# Design review: a minibinder against E. coli protein c4569

The target is the UPF0401 protein c4569 from Escherichia coli O6:H1, and the binder is an 88-residue minibinder. Nothing here was measured: the structures and the effects on binding are all computed predictions.

Target sequence: MSDCHPVLLPEGPFSREQAVAVTTAYRNVLIEDDQGTHFRLVIRNAEGQLRWRCWNFEPDAGKQLNSYLASEGILRQ

Starting design: SREERERMRLRKLAQMFKNLLESFKKEIEEAPEDQYEVIVAFKLRDFESLAAWYTKKLVAKGVSEKKIQKIIKAARKDVKEFAKEALQ

Predicted starting complex, target first:
Amino acid sequence: MSDCHPVLLPEGPFSREQAVAVTTAYRNVLIEDDQGTHFRLVIRNAEGQLRWRCWNFEPDAGKQLNSYLASEGILRQ
Amino acid sequence: SREERERMRLRKLAQMFKNLLESFKKEIEEAPEDQYEVIVAFKLRDFESLAAWYTKKLVAKGVSEKKIQKIIKAARKDVKEFAKEALQ
């Protein structure tokens, strides 16, 4: 198995490729792709409860994500 | 035609907000009650961000801002009414 390492994004909007890297590293982060041209990242805790979500185009999307990854992220094995 | 393209873009915008509201209702229906405040808070924030983002996109394509705002205002009313019901 390849090891997963923490992934942090730049503080601004993020790309789909960056979002995929995050979902690859953390088992509790998912992409919600409702519109094709934009999407959300979602973090749920181990019990499945919504902890955070944000559109990829938000000015501080990466900053918010990084903060929640630090407290809520569950790295894949 | 230009008028046909504008009408189609506005129709798609209205449908998108309708789908957003249905998704919101489904989320609440499927969630435990102690998650309602969190879901509502994120959905309301998501709505406003999406509305602003689409306004910029459609205005850049020549769609009337007045017509865009009319659709957004109606959608906002619906989203806020459901949010209020969910949290009562």

The starting design lays its second helix across the target's strands and loops. At one end, binder Q35 and V38 meet target L50, and binder F42 rests on target R51, W52 and R53. In the middle, binder D46 forms salt bridges with target R40 and R53, while binder R45 and S49 hydrogen-bond to target Q64 and E58, respectively. At the other end, binder L50, W53 and Y54 cover an aromatic patch made of target H38, W55 and F57. From the first helix, binder E27 pairs with target R53.

Each mutant is made from the best design so far, called the baseline, and is compared with it.

## The loops around target E58 and Q35

In the S49A mutant, the binder's predicted hold on the target is stronger. Binder S49, on the second helix, hydrogen-bonds to target E58, whereas alanine simply rests against that residue. An exposed hydrogen bond may be worth little here, and alanine's preference for helices may help. S49A is carried forward.

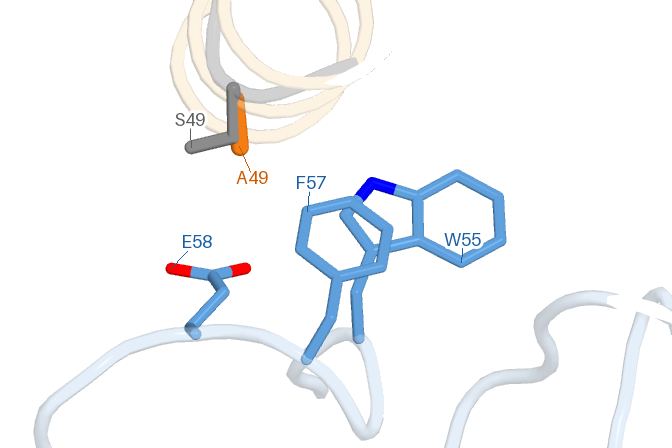
S49A beside target W55, F57 and E58, with the old side chain in gray, the new one in orange and target residues in blue. Only one of the repeated predictions is pictured each time, with dashes for its possible hydrogen bonds; only those that persist from model to model count as bonds in the text.

The next mutant carries M16E, which helps predicted binding greatly. On the first helix, binder M16 has no consistent partner, and the glutamate only grazes target Q35. Elsewhere, binder D46 no longer sits near the like charge of target E58, though some packing on target W55 and H38 is lost. These shifts do not readily explain so large a gain. M16E joins the baseline.

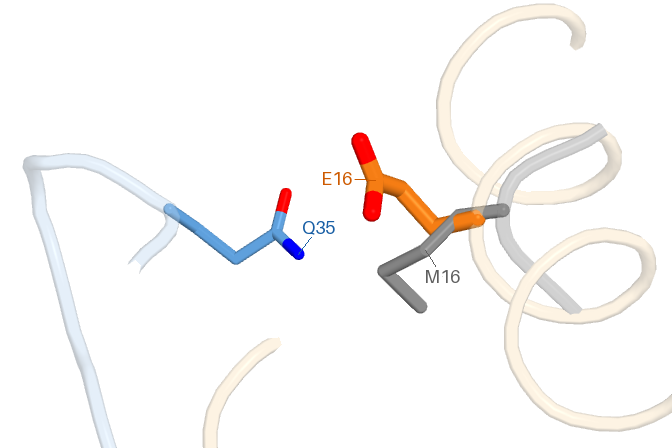
M16E shown with target Q35.

## The second helix, from its middle to the aromatic patch

The D46P mutant is predicted to bind far less avidly than the baseline. Binder D46 pairs with target R40 and R53 and makes a backbone hydrogen bond with target W55. With proline there, the binder cannot be placed reliably on the target. Proline removes the charge and tends to distort a helix, and either effect could be responsible.

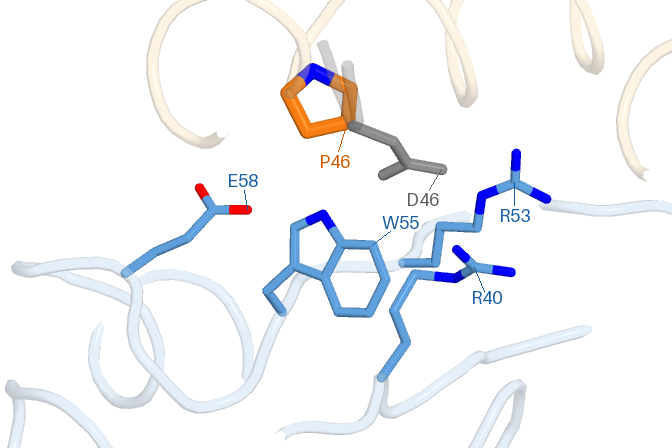
D46P laid onto the earlier design's pose, with target R40, R53, W55 and E58.

Adding R45G to the binder is expected to make binding much weaker. Binder R45 hydrogen-bonds to target Q64, while glycine makes no lasting contact. Glycine also favors a flexible backbone, so the cost may include a less stable helix.

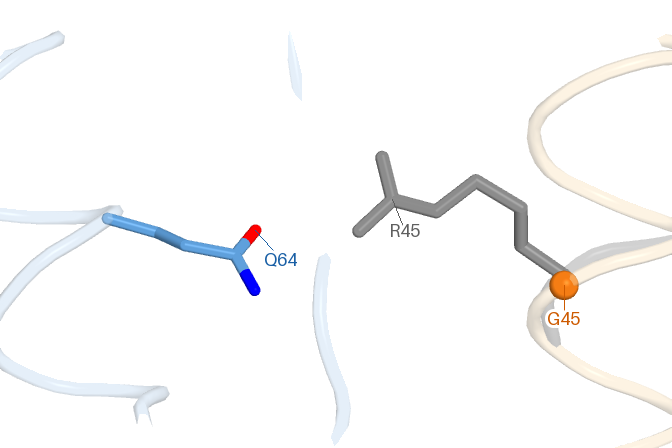
R45G shown with target Q64.

The binder is next changed by W53S, and a large predicted impairment follows. Binder W53 lies against target H38 and F57, and the serine mutant has no well-defined binding position. Serine is probably too small and polar to cover those rings.

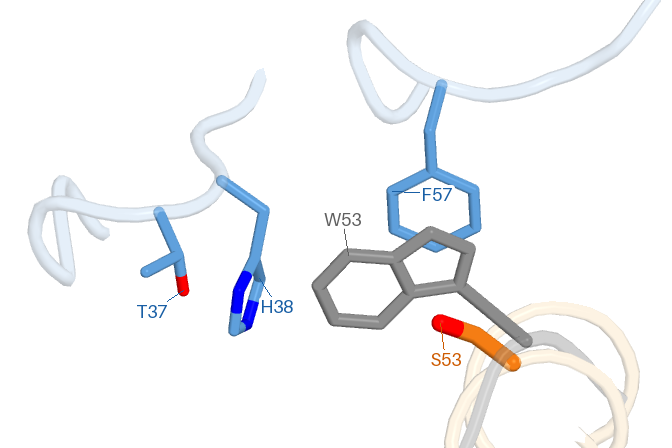
W53S beside target T37, H38 and F57.

In the mutant combining R45Q and L50M, the binder's modelled hold is much weaker. In the baseline, binder R45 bonds to target Q64 and binder L50 sits against target W55 and F57. The mutant's placement is too uncertain to read new contacts from, and the loss cannot be assigned to either edit.

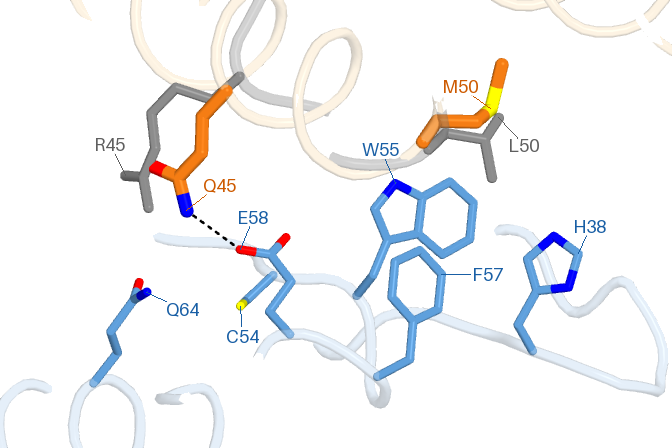
R45Q and L50M among target H38, C54, W55, F57, E58 and Q64.

## The strands around target R40 and R53

The E27D edit hurts computed binding severely. Binder E27 forms a salt bridge with target R53, which aspartate keeps while lying close to the negative charge of target E32. The first helix gains hydrogen bonds to target H38 and D33, and binder Q35 replaces V38 in packing against target L50. Repulsion or a shift forced by the shorter side chain may contribute, but the contacts leave the size of the loss unexplained.

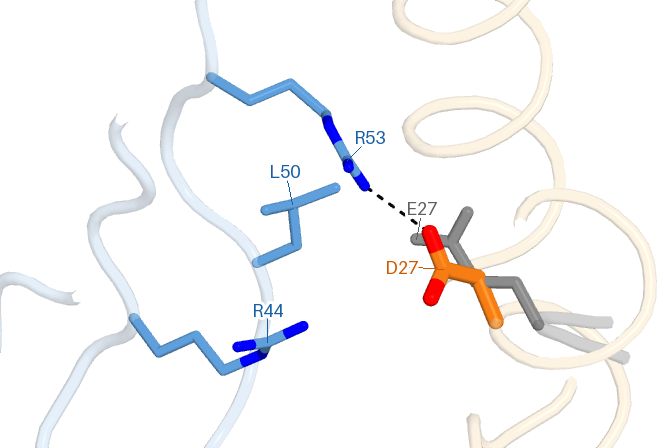
E27D beside target R44, L50 and R53.

The mutant pairing E27D with F42E is expected to bind far less avidly than the baseline. Binder E27 normally pairs with target R53, and binder F42 spreads over target L50, R51, W52 and R53. The mutant gives no dependable arrangement of the two proteins. Replacing that ring with a charge is plausibly costly, but E27D already does great harm alone, so the effect of F42E is unresolved.

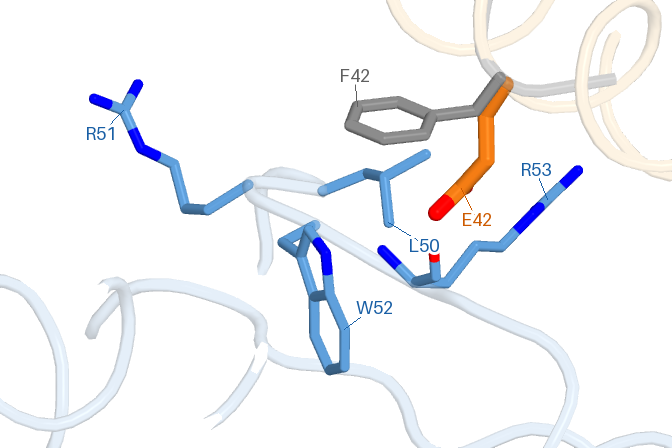
F42E laid onto the earlier design's pose, with target L50, R51, W52 and R53.

Adding F24D and I39Y together is predicted to make binding tighter. On the first helix, binder F24 has no stable contact, whereas aspartate forms salt bridges with target R40 and R53. On the second, binder I39 only brushes target L50 and R53, whereas tyrosine settles against that leucine. Binder E16 now packs against target Q35 and hydrogen-bonds to target H38, binder L20 meets target D33, and binder K43 no longer lies near target R53. Better charge matching and fuller packing could each contribute, and this mutant does not separate them. Both edits enter the baseline.

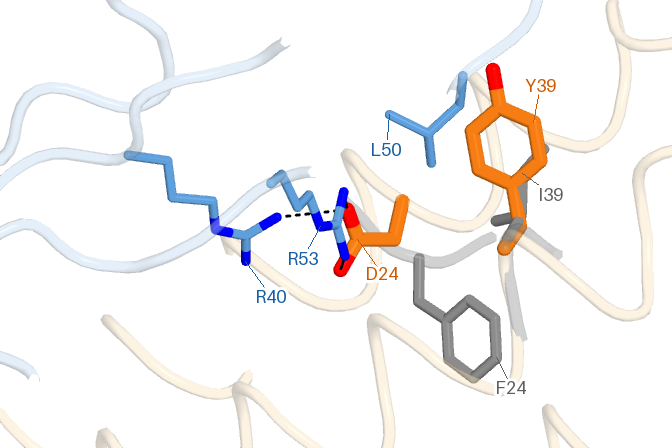
I39Y and F24D with target R40, L50 and R53.

## The second helix along target W55 to Q64

Changing the binder by W53N impairs predicted binding. Tryptophan touches target H38 and F57, but asparagine keeps only F57. Binder L50 picks up target H38, while binder E16 loses target Q35 and H38 and binder L20 loses target D33. As with serine, a small polar side chain seems a poor cover for this patch.

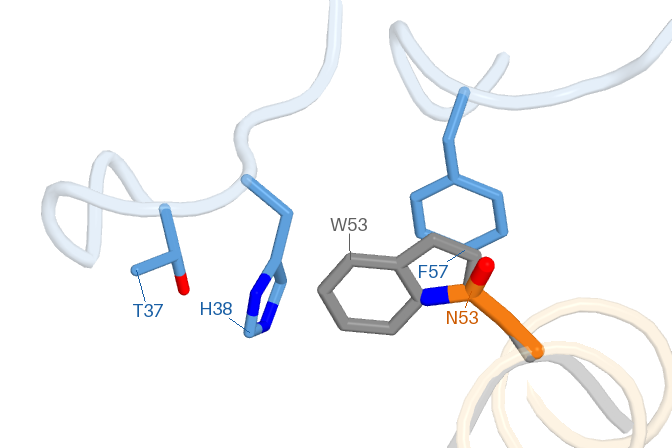
W53N beside target T37, H38 and F57.

In the A49R mutant, the binder's computed hold is weaker. Arginine keeps alanine's packing against target E58 and adds a salt bridge to it, but the first helix loses packing on target Q35 and D33. Alanine has now outranked both serine and arginine, which suggests that a polar bond to target E58 does not repay its costs.

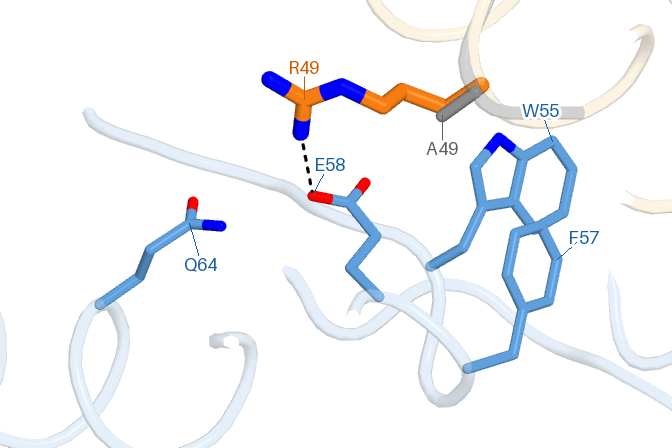
A49R among target W55, F57, E58 and Q64.

The next mutant carries D46E, which hurts modelled binding. Glutamate keeps the salt bridges with target R40 and R53 and still leans on target W55. However, the backbone hydrogen bond with W55 disappears, and binder F42 loses touch with target L50. The site appears to select for aspartate's length as well as its charge.

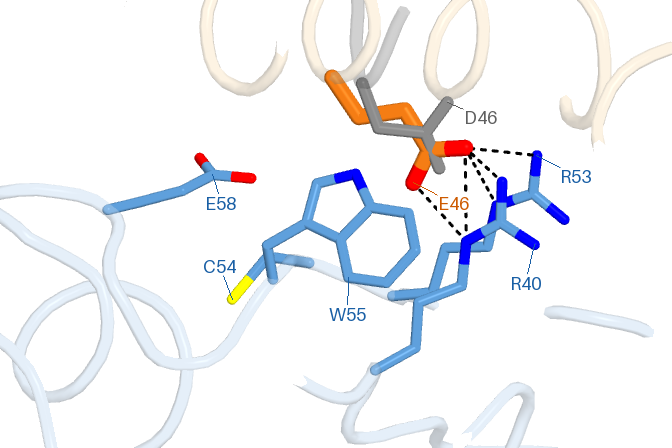
D46E with target R40, R53, C54, W55 and E58.

The R45K mutant is predicted to bind about as well as the baseline. By this stage binder R45 only skims target E58, D60 and Q64, and lysine skims Q64 alone. Set against the glycine result, this suggests that a long, positive, helix-friendly residue is sufficient. The baseline keeps arginine.

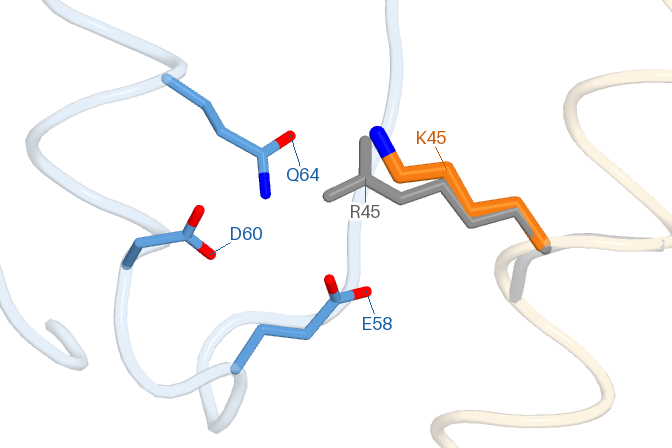
R45K beside target E58, D60 and Q64.

## The target's arginine pair and neighboring loops

Adding D24V is expected to make binding much weaker. Valine gives up the salt bridges with target R40 and R53 and finds no regular partner. Binder E16 also loses target Q35 and H38, and binder L20 loses target D33. The aspartate therefore seems to hold the first helix against the target.

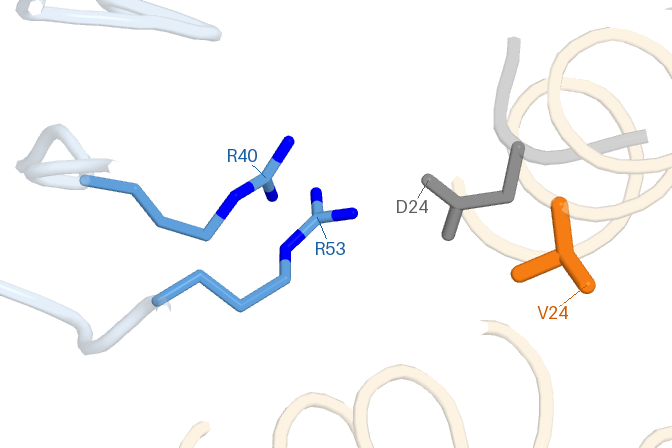
D24V shown with target R40 and R53.

When the binder is changed by L50N, the predicted result is a large impairment. Binder L50 nestles against target W55 and F57. Asparagine keeps W55 and hydrogen-bonds to target H38, but loses F57. Binder A49 shifts from target E58 to F57, and binder E16 loses its contacts. The new hydrogen bond apparently cannot replace nonpolar packing among these rings.

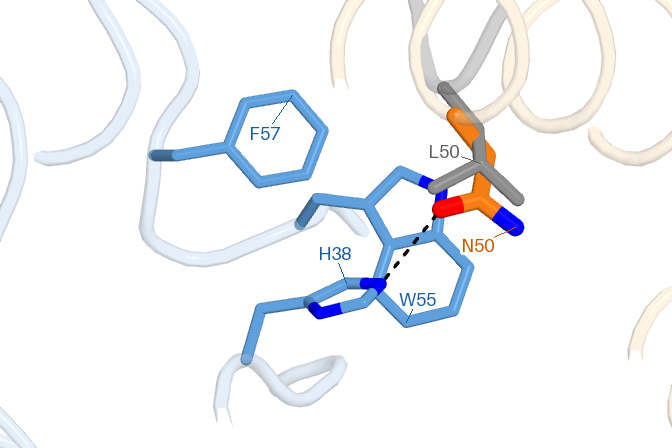
Binder edit L50N among target H38, W55 and F57.

In the D24W mutant, the binder's modelled hold is much weaker. Tryptophan trades the salt bridges for a glancing contact with target R53, and the same first-helix contacts vanish as with valine. Small and large nonpolar residues both fare poorly with binder Y39 still present, which points to the negative charge at binder position 24 as important.

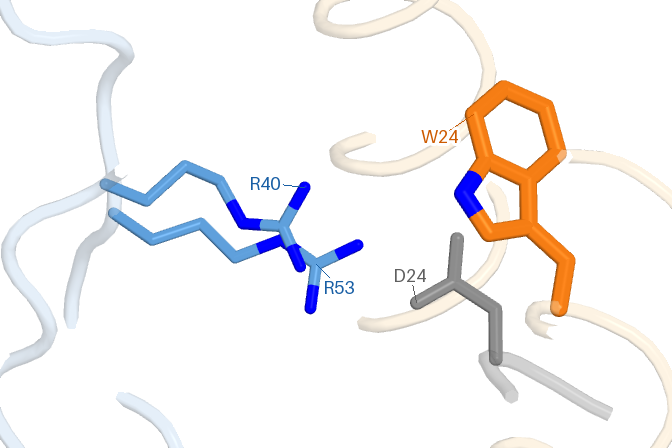
D24W shown with target R40 and R53.

The W53M edit neither helps nor hurts predicted binding appreciably. Methionine lies against target H38 and F57 as tryptophan does, and binder R45 gains a salt bridge with target D60. Together with serine and asparagine, this suggests that the position needs nonpolar bulk but can do without a ring. The baseline keeps tryptophan.

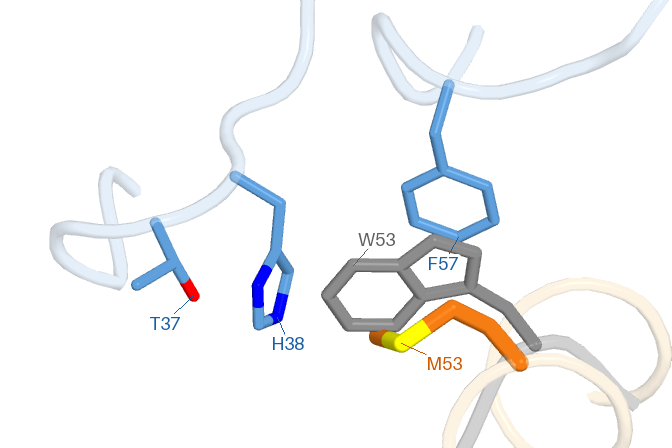
W53M beside target T37, H38 and F57.

The L20K mutant is expected to bind less avidly than the baseline. Binder L20, on the first helix, rests against target D33 and W55. Lysine keeps the W55 contact and forms a salt bridge with D33, while binder E16 loses its packing on target Q35. Partly burying a charge may cost more than the new pairing returns.

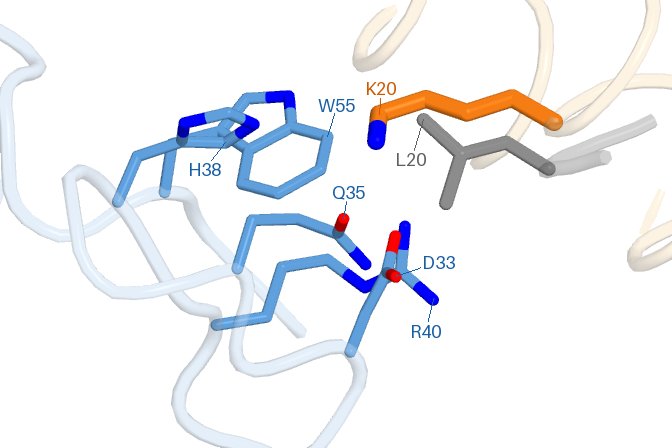
L20K among target D33, Q35, H38, R40 and W55.

## The whole interface

The best design overall carries S49A, M16E, F24D and I39Y. It is predicted to bind far better than the start, and its interface is modelled with confidence.

Final design: SREERERMRLRKLAQEFKNLLESDKKEIEEAPEDQYEVYVAFKLRDFEALAAWYTKKLVAKGVSEKKIQKIIKAARKDVKEFAKEALQ

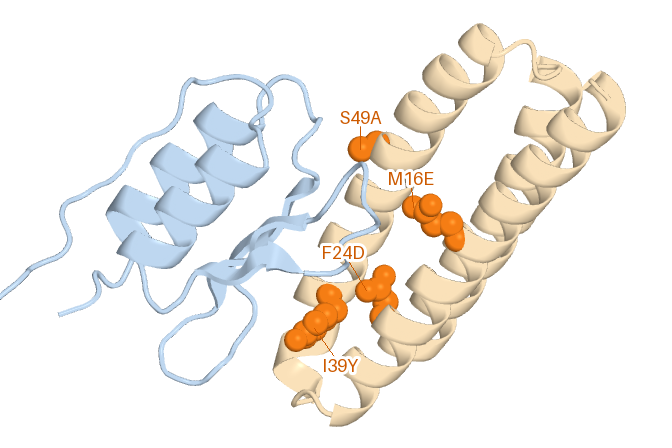
The final complex, with the target in pale blue, the binder in pale orange and side chains that differ from the start as orange spheres.

The predictions favor a binder that meets target R40 and R53 with negative charge from both helices, through aspartates at positions 24 and 46. They also favor glutamate at binder position 16, near target Q35 and H38, and glutamate over aspartate at binder position 27, which pairs with target R44 in the final design.

Over target H38, W55 and F57, the predictions favor nonpolar side chains: leucine at binder positions 20 and 50, and tryptophan or methionine at 53. Nearby, alanine suits binder position 49, and arginine or lysine suits 45. Binder Y39 and F42 cover the stretch from target L50 to R53, although neither position is tested alone.

The predictions argue against proline or glycine in the middle of the second helix, small polar residues on the aromatic patch, nonpolar residues at binder position 24, and changes in the length of the acids at 27 and 46. They also disfavor giving up nonpolar packing for a new polar bond, since A49R, L50N and L20K each make such a bond and each weaken predicted binding.